Engineer: Which surface of the target, a bacterial mRNA interferase, does this antibody Fv cover?

The target is: MKMKSDEPAEVRRGDILWINCDPSVGAEPRKTRTCLVVSNDLANRFGQAVTVIPTQRYSAERARRAYMVDLRGPRSDLPSARVANASMIMTYDRSRIAARAGRVSRETLRAVDSALALHLGIEAAREAG

The starting design is: VH: QVELVQSGAEVKKPGESLKISCKGSGYNFKKYYVGWVRQAPGKGLEWMGEIYARLSVIEYSPSFQGQVTISADKSISTAYLQWSSLKASDTAMYYCARLPQIIPGLLYWGQGTLVTVSS VL: DIALTQPASVSGSPGQSITISCTGTSSNIGGGGDVSWYQQHPGKAPKLMIYETSKRLSGVSNRFSGSKSGNTASLTISGLQAEDEADYYCSSADDSTTMNVFGGGTKLTVL

Folding the sequences together gives this model.
Amino acid sequence: MKMKSDEPAEVRRGDILWINCDPSVGAEPRKTRTCLVVSNDLANRFGQAVTVIPTQRYSAERARRAYMVDLRGPRSDLPSARVANASMIMTYDRSRIAARAGRVSRETLRAVDSALALHLGIEAAREAG
Amino acid sequence: QVELVQSGAEVKKPGESLKISCKGSGYNFKKYYVGWVRQAPGKGLEWMGEIYARLSVIEYSPSFQGQVTISADKSISTAYLQWSSLKASDTAMYYCARLPQIIPGLLYWGQGTLVTVSS
Amino acid sequence: DIALTQPASVSGSPGQSITISCTGTSSNIGGGGDVSWYQQHPGKAPKLMIYETSKRLSGVSNRFSGSKSGNTASLTISGLQAEDEADYYCSSADDSTTMNVFGGGTKLTVL
Repeated sequence: MKMKSDEPAEVRRGDILWINCDPSVGAEPRKTRTCLVVSNDLANRFGQAVTVIPTQRYSAERARRAYMVDLRGPRSDLPSARVANASMIMTYDRSRIAARAGRVSRETLRAVDSALALHLGIEAAREAG
Repeated sequence: QVELVQSGAEVKKPGESLKISCKGSGYNFKKYYVGWVRQAPGKGLEWMGEIYARLSVIEYSPSFQGQVTISADKSISTAYLQWSSLKASDTAMYYCARLPQIIPGLLYWGQGTLVTVSS
Repeated sequence: DIALTQPASVSGSPGQSITISCTGTSSNIGGGGDVSWYQQHPGKAPKLMIYETSKRLSGVSNRFSGSKSGNTASLTISGLQAEDEADYYCSSADDSTTMNVFGGGTKLTVL
């Protein structure tokens, strides 16, 4: 596997990475696919793993679902039109990172935050802010 | 300007090998999927598969798995479609297309490569 | 294996409206898959006309419109003109194969 020569020097929240998801079990993501980094930058800087959500093909109906976030945008460098699936949170060792694909906007990342909070059931905790 | 230029028409006999090409220009070729579409004479369009050249991530439609080989050479911005042993039923027009990032549809197509396989 | 179903042909006279249907399954159109429509004149590559089921590509006449209900998408061409004579293909992404699928194509004849 020769992908390590293209590994990013730094991983940040909001980066889109190609991740080698195999081996996988059951409904877990398979193959090498793009994933959005959702772990905080302290963890990203010092940790051996990253927490991500996978992407899948865009459709307008998917993009309207509460757990899905439209990733299309002029600053995005994605191989195809994608949505992020906030219901499929995965933590992967950094050795699974094949390459950087791009980065999402702050507006997109705020939408991801809302989708994650909904999926994880933490909306009541954010009410206090 | 985004452009996909395909290799010229081919006339072949059954059993021969063939490799046709699709060269992309006007964009960062290796950072986009390129797909292949078959159109048999008088027939419709069939999606064959796709490749992400930067990482050689290749996926095939079920009907084409094991029937053709998709590859790319990112150093010359070129995708390939290849047969090890052509059949008469491989006679068709073959298009390449770039998968979309913003508009979800196939906006950019090559001009097509006509492959004729006859004895 | 999986293909979208279109009528083989439709016809209409100049100025009339026609509709081309495209029927899929719950793994594509019926499962939330967007529909794209392509026009293909003889000897030419397909040209994207409609994306996201109902959105026209820039430069495409407003005589072309798309919609869907359940498993079936429709392309409607109003005010038919001679240059509309072509083959038309629908396409969607299929969740089971994760690949694009096309309809079998519809030949439009302008009488």

Analyst: It covers a patch of strands, loops and helical residues, mixing charged and hydrophobic side chains. The structures and the effects on binding alike are computed predictions, not experimental measurements. H: and L: mark the binder's heavy and light chains, target residues have no prefix, and numbering is sequential along each chain.

Engineer: What does the first trial, H:L99E in CDR-H3, do?

Analyst: It is expected to help greatly. Leucine only grazes R57, P79 and S80, whereas glutamate forms a salt bridge with R57 and hydrogen-bonds to the A81 backbone. Pairing the arginine's positive charge probably drives the gain. This becomes the running best.

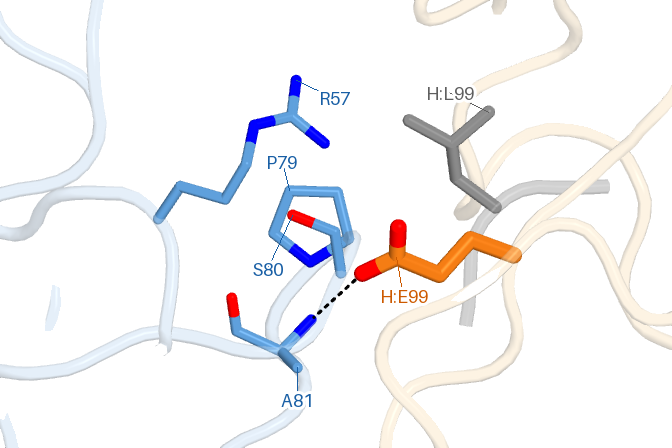
H:L99E near R57, P79, S80 and A81, with the old side chain gray, the new one orange and target residues blue. Throughout, dashed lines are the polar contacts of just the one model drawn; a bond that most other predictions lack is treated as absent in the text.

Engineer: And L:T98D with L:N100F, in CDR-L3?

Analyst: The pair is computed to be favorable and is carried forward. L:D98 trades threonine's hydrogen bond to the target's K31 for packing against Q56 and R57, hydrogen bonds with R57 and a salt bridge to R82. L:F100 rests against R57, which asparagine hardly reaches. Either substitution could be responsible.

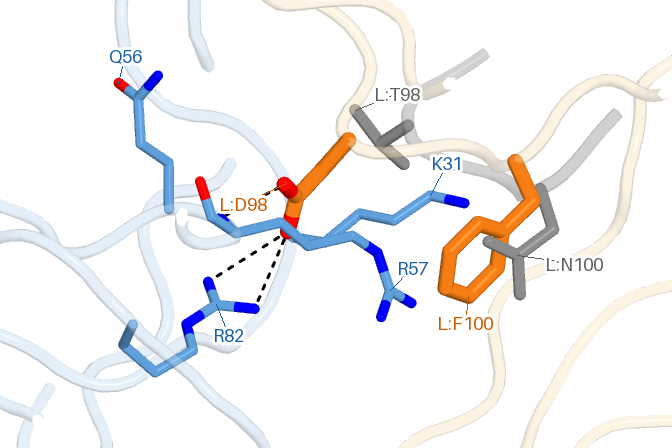
L:T98D and L:N100F with K31, Q56, R57 and R82.

Engineer: What about L:F100R?

Analyst: Little change is expected, so phenylalanine stays. Arginine replaces the ring's packing with a positive charge near R57. That looks costly, and the contacts don't clearly explain why it is tolerated.

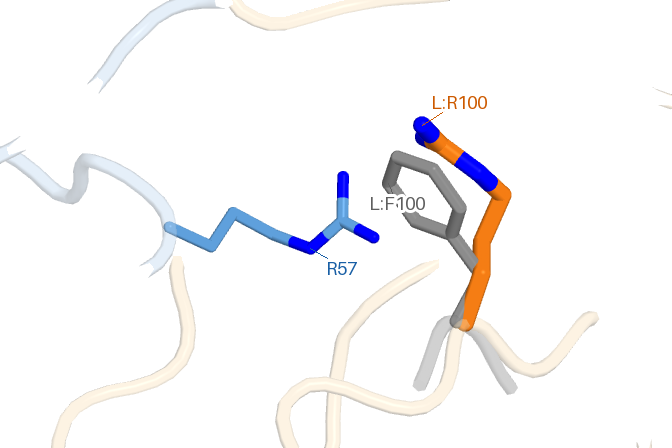
L:F100R beside R57.

Engineer: How does H:E50R fare with L:D34N?

Analyst: Together they are expected to hurt badly, and both are dropped. In CDR-H2, a salt bridge to R57 gives way to two neighboring positive charges. In CDR-L1, asparagine keeps the S59 contact but loses A60, bonding to the Y58 backbone instead. Repulsion is a plausible cause, though the trial doesn't isolate it.

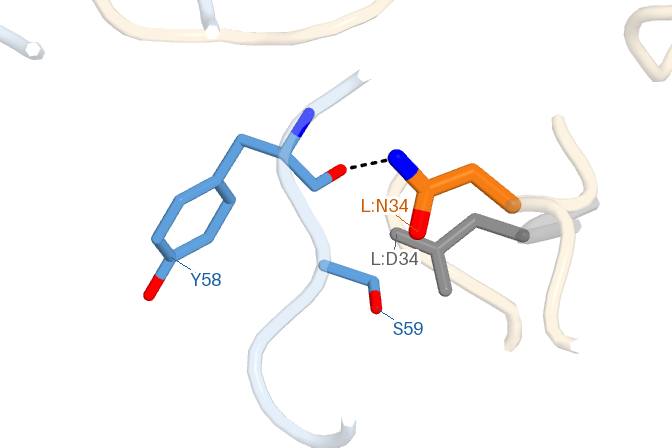
L:D34N with Y58 and S59, the old binder laid onto the new pose.

Engineer: What comes of H:I58A plus L:D98H?

Analyst: That combination is computed to be unfavorable. Neither residue at H:58 has a lasting target contact, while histidine at L:98 gives up the R82 salt bridge and the R57 hydrogen bonds. Those losses may explain it, but an indirect effect from H:58 remains possible.

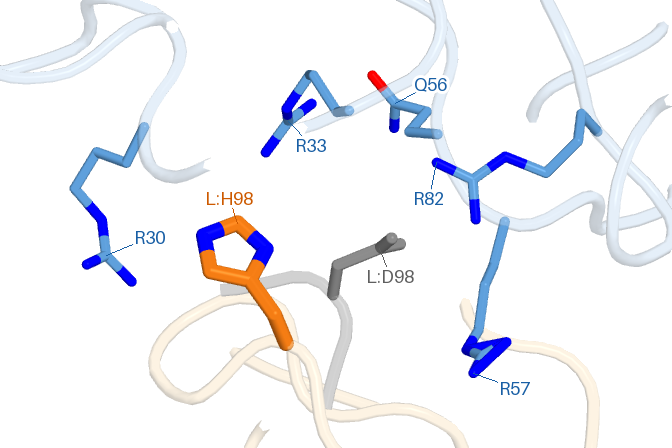
L:D98H among R30, R33, Q56, R57 and R82.

Engineer: And H:E99R?

Analyst: It is expected to hurt. Arginine merely brushes P79 and S80, and R57 loses its salt bridges to both this position and H:E50. As with leucine, the missing negative charge seems to matter.

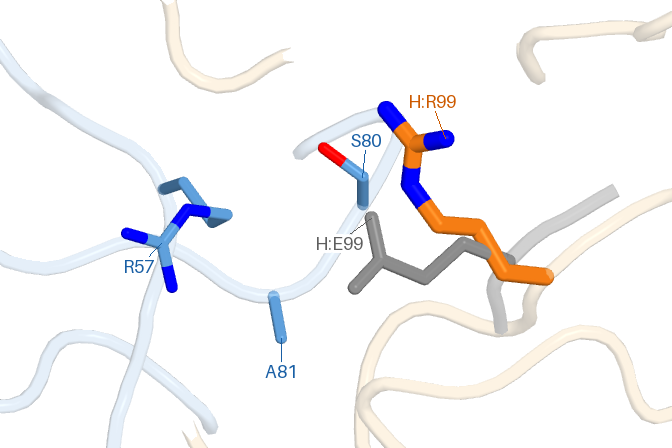
H:E99R with R57, S80 and A81.

Engineer: What about H:E99D?

Analyst: This is computed to be about neutral. Aspartate no longer lies against S80 but still pairs with R57, suggesting that charge counts for more than length here. The running best keeps glutamate.

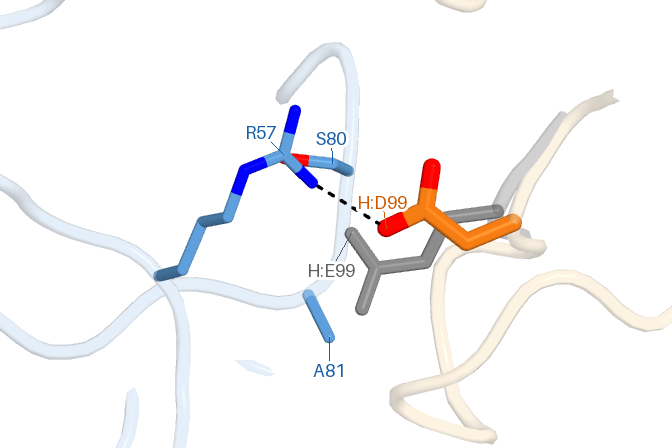
H:E99D with R57, S80 and A81.

Engineer: What does L:G33F do in CDR-L1?

Analyst: No real difference is expected, and glycine remains. The ring leans on R62, which glycine only skims, but several CDR-H3 hydrogen bonds disappear as other contacts form. The changes may cancel.

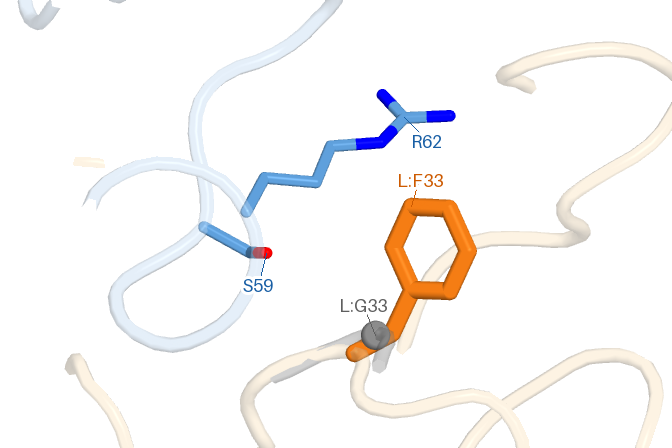
L:G33F near S59 and R62.

Engineer: And next door, L:G32A?

Analyst: It is expected to help, and joins the running best. Alanine keeps the backbone hydrogen bond to S59 and adds packing against R62, which also gains a salt bridge with L:D98 and a hydrogen bond to the L:D95 backbone. The methyl group may steady that arginine or the loop itself.

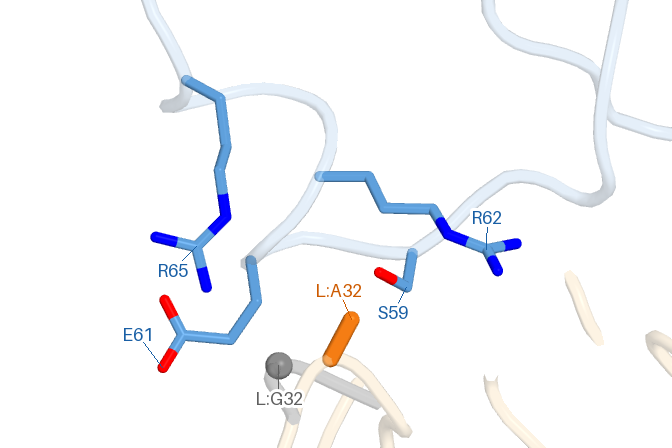
L:G32A with S59, E61, R62 and R65.

Engineer: How about L:A93I in CDR-L3?

Analyst: The substitution is computed to be favorable and is kept. Alanine scarcely reaches R57, while the larger isoleucine fits against it. Arginine has a hydrocarbon stem as well as a charged tip, so added nonpolar packing plausibly complements the salt bridges.

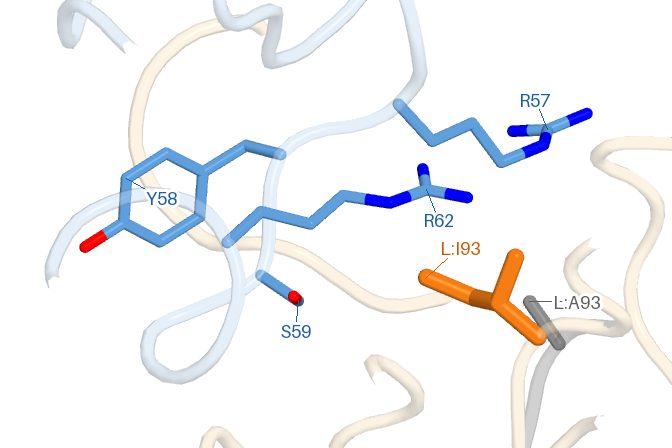
L:A93I with R57, Y58, S59 and R62.

Engineer: What happens with H:Y52R and H:R54G in CDR-H2?

Analyst: They are expected to hurt. H:R52 still touches W18 but lacks tyrosine's hydrogen bond to it and its packing against P79. Glycine at H:54 loses a hydrogen bond to the target's R100 backbone. Either loss could contribute.

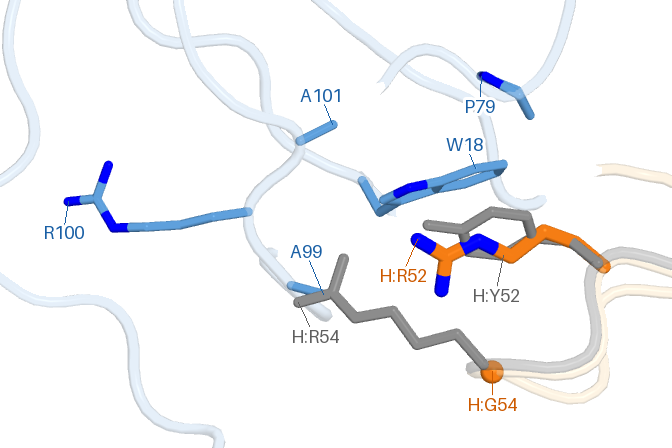
H:Y52R and H:R54G with W18, P79, A99, R100 and A101.

Engineer: And H:K31H in CDR-H1 with L:E52M in CDR-L2?

Analyst: The computed effect is roughly neutral, and neither is adopted. Their respective salt bridges to D77 and R72 vanish, while methionine stays against Y58. Apparently some salt bridges contribute little, although opposing effects could be hidden in the pair.

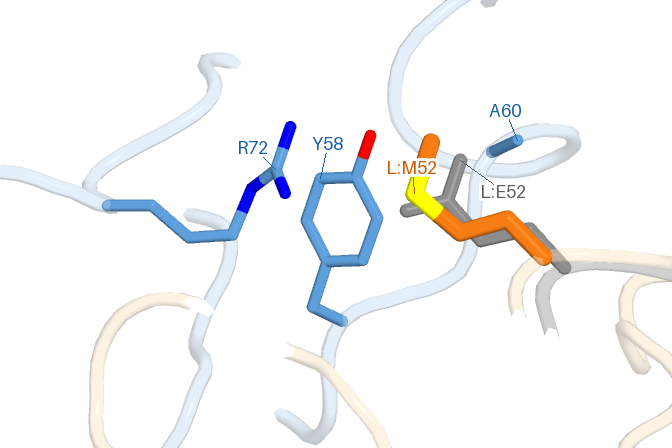
L:E52M with Y58, A60 and R72.

Engineer: What if H:Y52R comes with H:E59D?

Analyst: This is computed to be unfavorable. Aspartate preserves the packing and salt bridge with the target's K31, while H:R52 again loses the P79 contact and the W18 hydrogen bond. Two setbacks sharing H:Y52R suggest the tyrosine matters, though it is never changed alone.

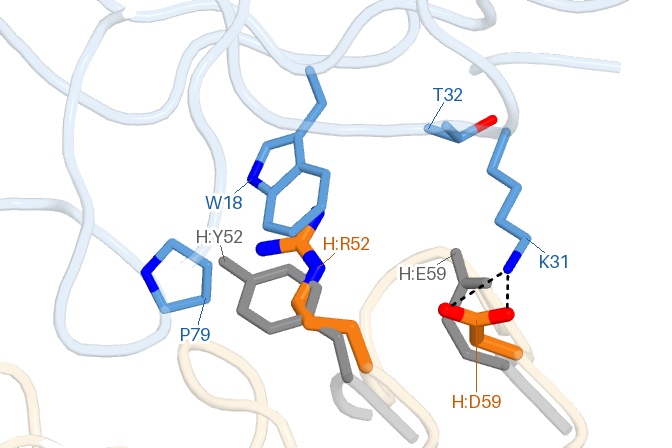
H:Y52R and H:E59D with W18, K31, T32 and P79.

Engineer: How does H:P100S in CDR-H3 compare?

Analyst: It is expected to make little difference, so proline stays. Both residues make the same backbone-to-backbone hydrogen bond with A81, which may be why the side chain can change.

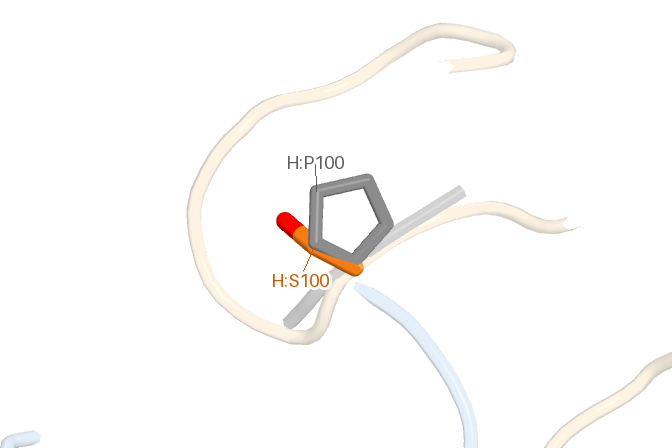
H:P100S, with no target residue close enough to be drawn.

Engineer: And H:E50G with H:I102V?

Analyst: The pair is expected to hurt and is set aside. Glycine removes a salt bridge to R57. Valine, in CDR-H3, keeps the backbone hydrogen bond to R72 but loses the packing there. Both trials that remove H:E50 fare worse, which fits a role for that acid without proving it.

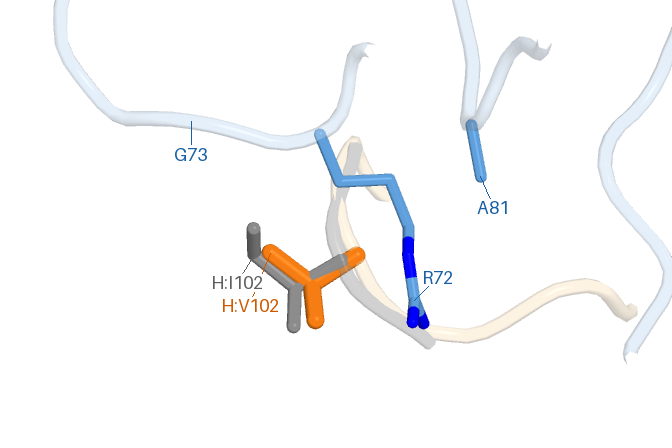
H:I102V with R72, G73 and A81.

Engineer: Which design is best overall?

Analyst: The one carrying H:L99E, L:T98D, L:N100F, L:G32A and L:A93I, which is computed to be far more favorable than the start.

Its sequence is: VH: QVELVQSGAEVKKPGESLKISCKGSGYNFKKYYVGWVRQAPGKGLEWMGEIYARLSVIEYSPSFQGQVTISADKSISTAYLQWSSLKASDTAMYYCAREPQIIPGLLYWGQGTLVTVSS VL: DIALTQPASVSGSPGQSITISCTGTSSNIGGAGDVSWYQQHPGKAPKLMIYETSKRLSGVSNRFSGSKSGNTASLTISGLQAEDEADYYCSSIDDSTDMFVFGGGTKLTVL

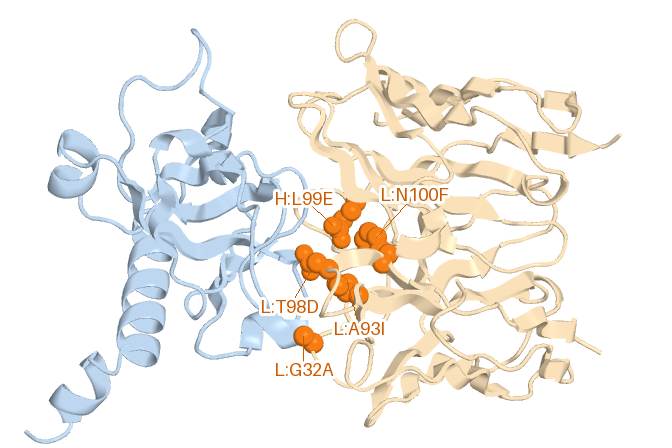
The whole final complex, with the target pale blue, the binder pale orange and side chains that differ from the start as orange spheres.

Engineer: So what does this target want from a binder?

Analyst: Above all, the predictions favor surrounding R57 with acids and nonpolar packing. The clearest support is for glutamate or aspartate at H:99 and isoleucine at L:93, along with alanine at L:32 against R62. Paired substitutions point less firmly to acids at H:50 and L:98, and to tyrosine at H:52 against W18 and P79.

There appears to be more freedom at L:33, L:100 and H:100, and in the salt bridges to D77 and R72. The predictions argue against leucine or arginine at H:99 and, more tentatively, against giving up H:E50, L:D98 or H:Y52. Since arginine is tolerated at L:100, the thing to avoid near R57 seems to be losing its acidic partners, more than positive charge as such.